Client: A phenylalanine at the very end of the chain marks this site on the putative pre-16S rRNA nuclease from Novosphingobium aromaticivorans.

The target is: MITQSALEMRDALAEGGSLIGLDTGTKTIGVALCDREWRFATAGTTIRRTKFAADKAQIRAIVAERGVKGIVIGLPLNMDGSESPRSQGARAMARNLEDLGLPILLWDERWTTQAAERAMIEQDFSRAKRAERIDSHAAALILQGAIDALAGSAF

The starting minibinder, 87 residues long, is: MFKLTKLMKAFLKWLRRYLKEFAKYLRELLKKEGKSDDEIKEETYTSLIFFGFFRAYKFIVKNKLSKKEQKQMYKLTRKIVDEVAAQ

This is the structural model for those sequences.
């Protein structure tokens, strides 16, 4: 099942469970994981993309090792809500992972990059340093946004 | 400092609790990964900045805070982040 509905995802995950978050780029896939109770997402590894089969094998290995119960994939829509080349890529990734047999949530991440950039501006880091820190946390912020919605967090 | 709305006060109270629990979780995780005390301190602070300001930004945009309220929210968020990081 692939959904953009947090309600449908929550219903599919009625017993909870750890989730894997994916930030799909052209050259890399950022990986994050969360606890079984959907409280905290943390940054994991970064997959350097090669062929789809190799990329998928690395994701399958993490899912098996960590007992992951669902997949969250960032959906980088344009700010006006229209599809972008990257959002089309995220949808393709979701279809390609469907045979892992886990529910997949496509999560609107339009605010994640903006929020991360804002945080780095507030800390007055250099432009290069800001980009490096943003990349390392993007998947984790995407996953955190999704698990907040799944858990019904007040904020 | 300008007068805080009821909603801003509720968010900041929630944020403080959230960041304290997140920092505890993250420090334990990094310790299990074999990180040194200095590495744990640095990585935890970086993550508190990202997650704290991510939360503040979402709150600001969702609730359409004025420019004055935004400046105050970021100032108070930074104070909370620094307080939690010092623990």
């Amino acid at each position: 099942m692939i959904t953009q509905s947090a309600l449908e995802m929550r219903d599919a995950l009625a017993e909870g469970g750890s989730l894997i978050g994916l930030d799909t780029g052209t050259k890399t896939i950022g990986v994050a994981l969360c606890d079984r109770e959907w409280r905290f997402a943390t940054a994991g590894t970064t997959i350097r993309r090669t062929k789809f089969a190799a990329d998928k094998a690395q994701i399958r290995a993490i899912v098996a090792e960590r007992g992951v119960k669902g997949i969250v994939i960032g959906l980088p829509l344009n700010m006006d809500g229209s599809e972008s080349p990257r959002s089309q890529g995220a949808r393709a990734m979701a279809r390609n992972l469907e045979d892992l047999g886990l529910p997949i949530l496509l999560w609107d991440e339009r605010w994640t990059t903006q929020a991360a950039e804002r945080a780095m501006i507030e800390q007055d880091f250099s432009r290069a340093k800001r980009a490096e820190r943003i990349d390392s946390h993007a998947a984790a912020l995407i996953l955190q946004g999704a698990i907040d919605a799944l858990a019904g967090s007040a904020f | 400092m300008f007068k805080l709305t009821k909603l801003m006060k509720a968010f900041l109270k929630w944020l403080r609790r959230y960041l304290k629990e997140f920092a505890k979780y993250l420090r334990e995780l990094l310790k299990k990964e074999g990180k040194s005390d200095d590495e744990i301190k640095e990585e935890t602070y970086t993550s508190l900045i990202f997650f704290g300001f991510f939360r503040a930004y979402k709150f600001i945009v969702k609730n359409k805070l004025s420019k004055k309220e935004q400046k105050q929210m970021y100032k108070l968020t930074r104070k909370i982040v620094d307080e939690v990081a010092a623990q």

Consultant: Binder helix 1 lies against that residue, target F155, and the target's F40 loop, while helix 2 crosses the target's helices. Every structure and binding effect we discuss is computed, not measured. Each variant builds on the parent, the best design so far.

Client: What do the binder replacements F22->W and F50->Q do?

Consultant: They are predicted to impair binding. W22 still meets target F40. In helix 2, Q50 hydrogen-bonds to target H137 and the R133 backbone but loses A116 and I134. Lost nonpolar packing is a plausible cause, though neither replacement is isolated.

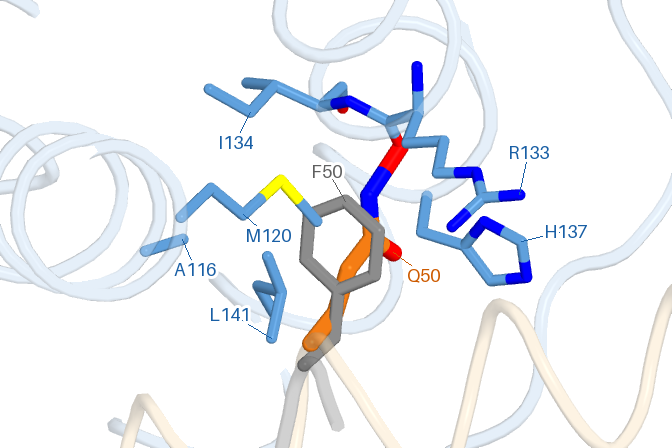
F50->Q, old side chain gray and new orange, with target A116, M120, R133, I134, H137 and L141 in blue. Each close-up shows one of several predicted models, with close polar atoms joined by dashes; the text counts only contacts that most of the models share.

Client: And S47->Q, I49->Y and R55->H?

Consultant: The variant ties in silico. Along helix 2, Q47 touches target H137 without serine's hydrogen bond, Y49 adds target E122, and H55 trades a salt bridge to target D148 for a hydrogen bond. Gains and losses may cancel.

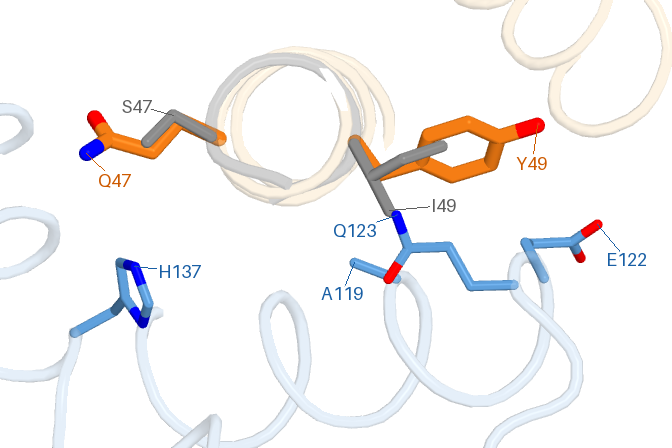
I49->Y and S47->Q beside target E122, Q123 and H137.

Client: What about Y18->W, F53->M and Y57->T?

Consultant: The modelled interface improves, making this the parent. In helix 1, the larger W18 spans target F40 and Q144. Flexible M53 adds target R118 to A119 and E122, while T57 keeps target Q114 and A115 with less bulk. Broader packing may explain the gain, but the credit cannot be divided.

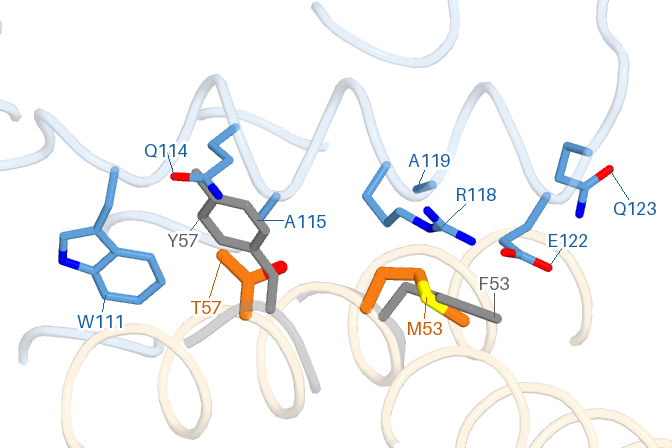
F53->M and Y57->T near target Q114, A115, R118, A119 and E122.

Client: How do A10->E, R55->Y and V61->N fare?

Consultant: Predicted binding is about unchanged. E10, like alanine, only grazes target F155. Y55 swaps the salt bridge for hydrogen bonds to target Q144 and D148, and N61 engages target W111 and Q114, without net benefit.

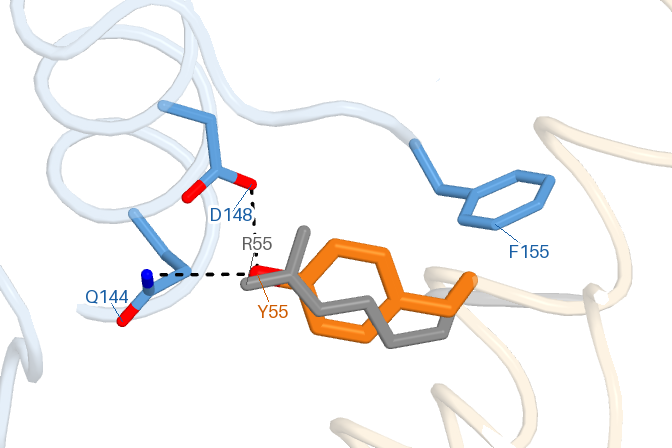
R55->Y with target Q144, D148 and F155.

Client: Suppose we take W18->L, R55->L and T57->W?

Consultant: The result is level by the score. L18 loses target Q144, and uncharged L55 cannot pair with target D148. W57 reaches target W111 and hydrogen-bonds to Q114, perhaps compensating.

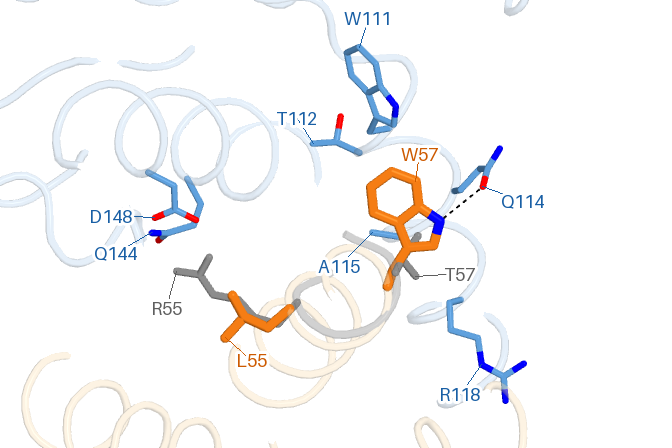
T57->W and R55->L near target W111, Q114, A115 and D148.

Client: What follows from L7->F, L29->T and Y45->S?

Consultant: The modelled interface holds steady. F7 stays against target F155, while the shorter T29 and S45 let go of target T42 and Q123. New salt bridges from binder E42 and E43 may offset that.

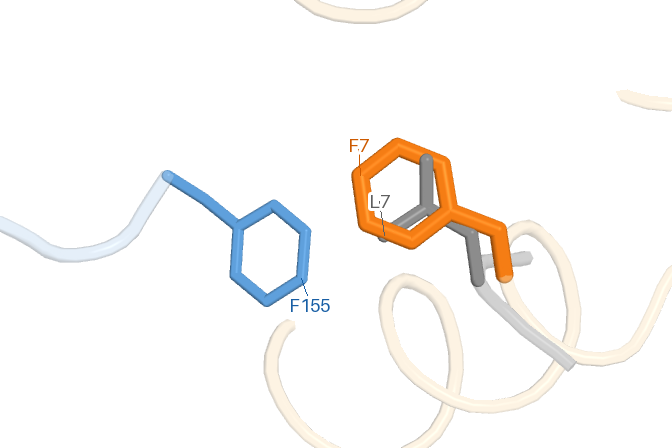
L7->F beside target F155.

Client: And W18->R, F51->L and T57->Y?

Consultant: This variant matches the parent in silico. R18 keeps target F40 but not Q144. In helix 2, L51 retains target Q144 but loses A140 and L141, and Y57 exchanges target Q114 for R118. The contacts don't explain why the thinner packing is tolerated.

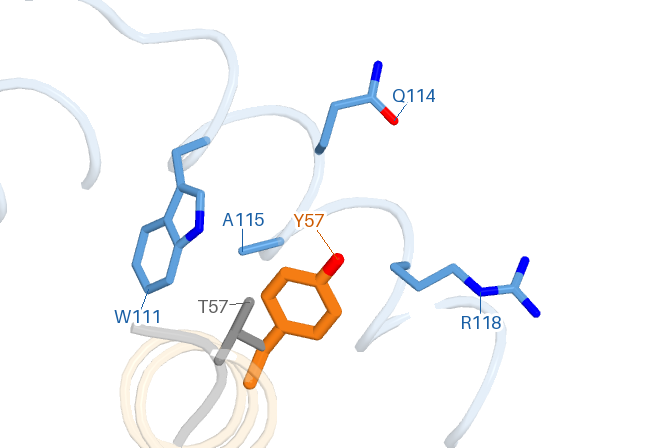
T57->Y with target Q114, A115 and R118.

Client: What about V61->N with Y74->L?

Consultant: Predicted stability hardly moves. N61 again meets target W111 and hydrogen-bonds to Q114, which valine only brushes. In helix 3, leucine preserves tyrosine's contact with target R118, so that ring seems dispensable.

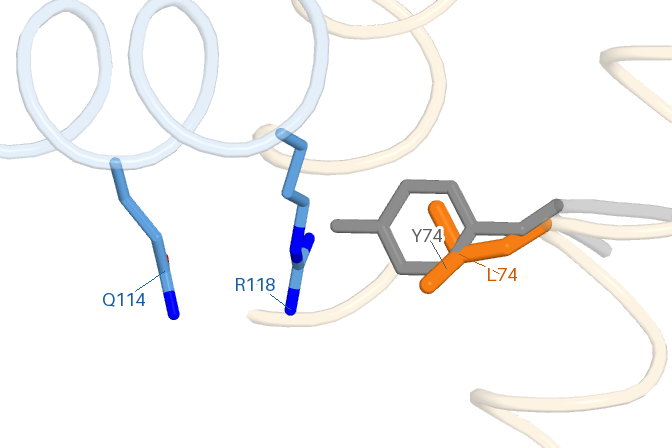
Y74->L near target Q114 and R118.

Client: How about W18->L, Y45->A and F50->T?

Consultant: The variant underperforms in silico. L18 loses target Q144, and A45 loses target Q123. Small, polar T50 reaches target M120 and L141 but gives up A116, A119, R133 and I134. Since L18 and a shortened residue 45 appear in neutral variants, losing F50 is the likeliest cause.

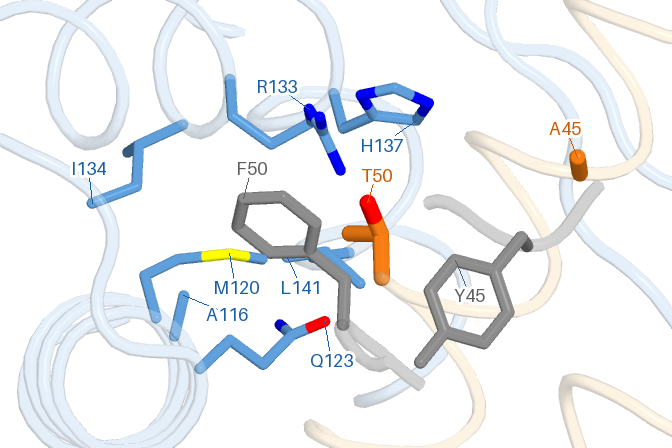
F50->T and Y45->A among target A116, M120, Q123, I134 and H137.

Client: What happens with F22->M, Y25->I and R55->K?

Consultant: They are predicted to destabilize the complex. M22 keeps target F40, and K55 keeps the salt bridge to target D148. In helix 1, however, I25 touches only target F40, whereas tyrosine also covers D35 and T42. That lost reach is my suspect, though it is not isolated.

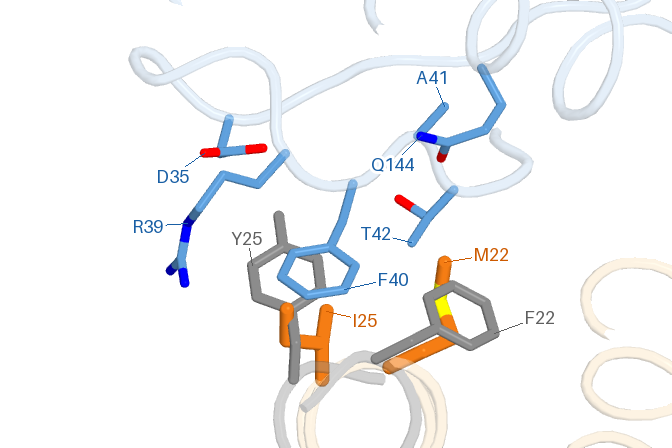
Y25->I and F22->M beside target D35, F40 and T42.

Client: And W18->Y with R78->H?

Consultant: The modelled interface deteriorates. Y18 loses target Q144. In helix 3, H78 gives up arginine's salt bridge and backbone hydrogen bond to target E122, meeting F125 and R127 instead. Other variants lose W18 without penalty, which points tentatively to position 78.

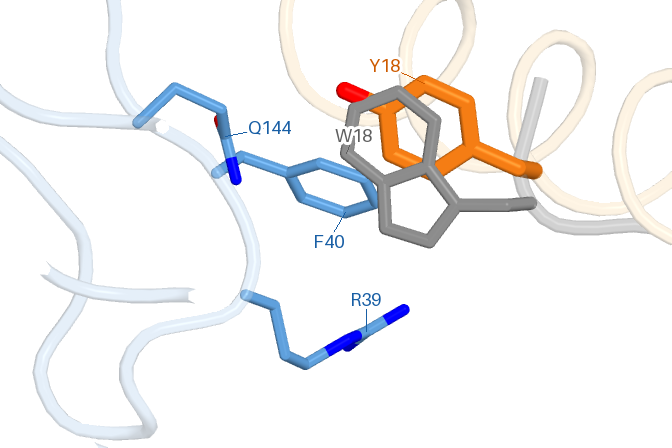
W18->Y with target R39, F40 and Q144.

Client: What do F11->M and E21->L do?

Consultant: They make no clear difference by the score. These helix 1 positions still touch target F155 and F40, respectively, and both new side chains are reasonable nonpolar partners for a ring.

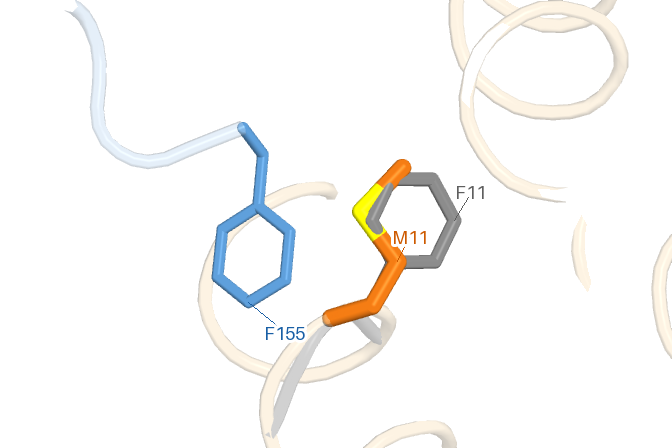
F11->M beside target F155.

Client: How do M53->Y and R55->K compare?

Consultant: The variant is slightly superior by the score and becomes the parent. Y53 shifts from target R118, A119 and E122 toward M120 and Q123, while K55 preserves the charge pair with target D148. The ring's new placement may help, but the replacements arrive together.

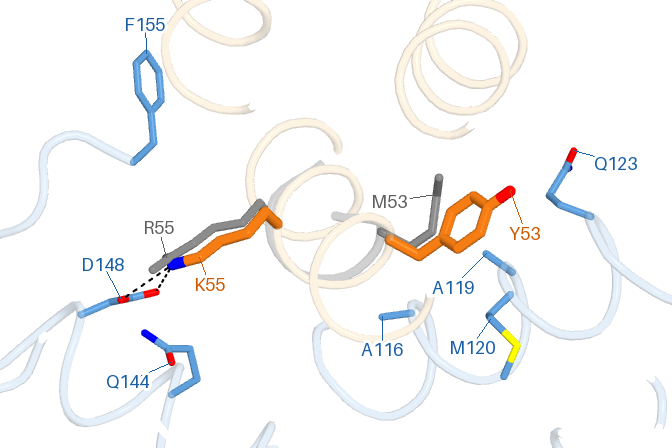
M53->Y and R55->K near target M120, Q123 and D148.

Client: What about E28->K, F51->H and K55->Y?

Consultant: This variant slightly outperforms the parent in silico and takes its place. Position 28 has no lasting target contact either way. H51 loses target A140, keeps L141 and Q144, and hydrogen-bonds to the A41 backbone. Y55 replaces the salt bridge with packing and hydrogen bonds to target Q144 and D148. Polar rings may suit this partly polar patch, although Y55 also appears in a neutral variant.

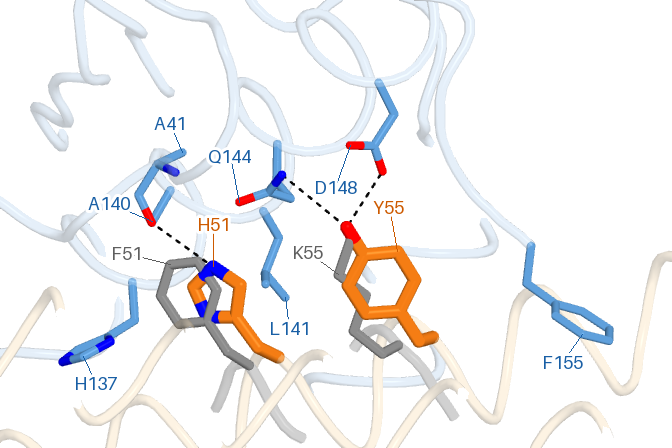
F51->H and K55->Y with target A41, L141, Q144 and D148.

Client: And Y53->F with T57->H?

Consultant: Predicted binding stays about the same. Lacking the hydroxyl, F53 loses the hydrogen bond to target Q123, while H57 gains one to target Q114, possibly an even trade.

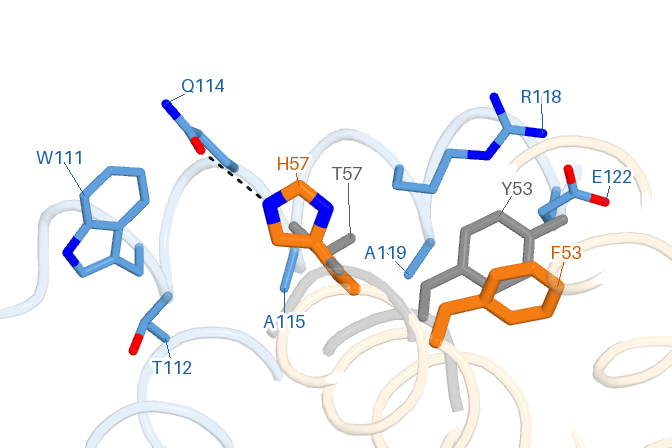
Y53->F and T57->H near target Q114, A115, A119 and E122.

Client: What comes of Y53->K and R78->K?

Consultant: It is a draw in silico. K53 leaves target A119 and Q123 for M120. R78 only skims target Q123 in this parent, so there may be little to lose when K78 makes no stable contact.

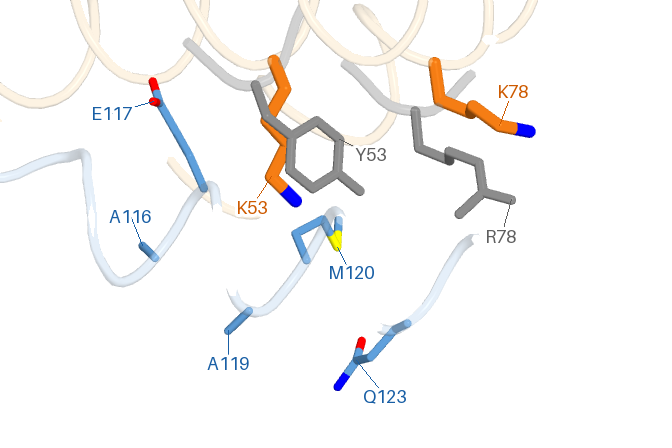
Y53->K and R78->K with target A119, M120 and Q123.

Client: Which design comes out best?

Consultant: The one carrying Y18->W, E28->K, F51->H, F53->Y, R55->Y and Y57->T relative to the start. It is far superior to the start by the score, with a confidently predicted interface.

Its sequence is: MFKLTKLMKAFLKWLRRWLKEFAKYLRKLLKKEGKSDDEIKEETYTSLIFHGYFYATKFIVKNKLSKKEQKQMYKLTRKIVDEVAAQ

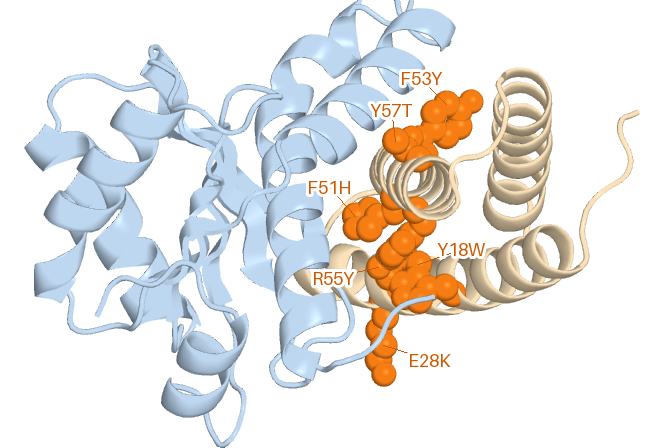
The final complex, target pale blue and binder pale orange, with side chains that differ from the start as orange spheres.

Client: So what does this target want from a binder?

Consultant: The predictions favor aromatic packing bordered by hydrogen bonds, though grouped replacements make each assignment an inference. On helix 2, they favor F50 against target M120, I134, H137 and L141, with binder F54 nearby. Around these, they lean toward polar rings: H51 at the target's A41 backbone, Y53 at target Q123, and Y55 at target Q144 and D148. On helix 1, they favor W18, F22 and Y25 around target F40, and nonpolar side chains at 7, 11 and 14 around target F155.

Binder positions 55 and 57 accept varied chemistry, and extra hydrogen bonds alone promise no gain. The predictions argue against a smaller polar residue at 50, a shorter side chain at 25 and, more tentatively, removing binder R78 when it pairs with target E122.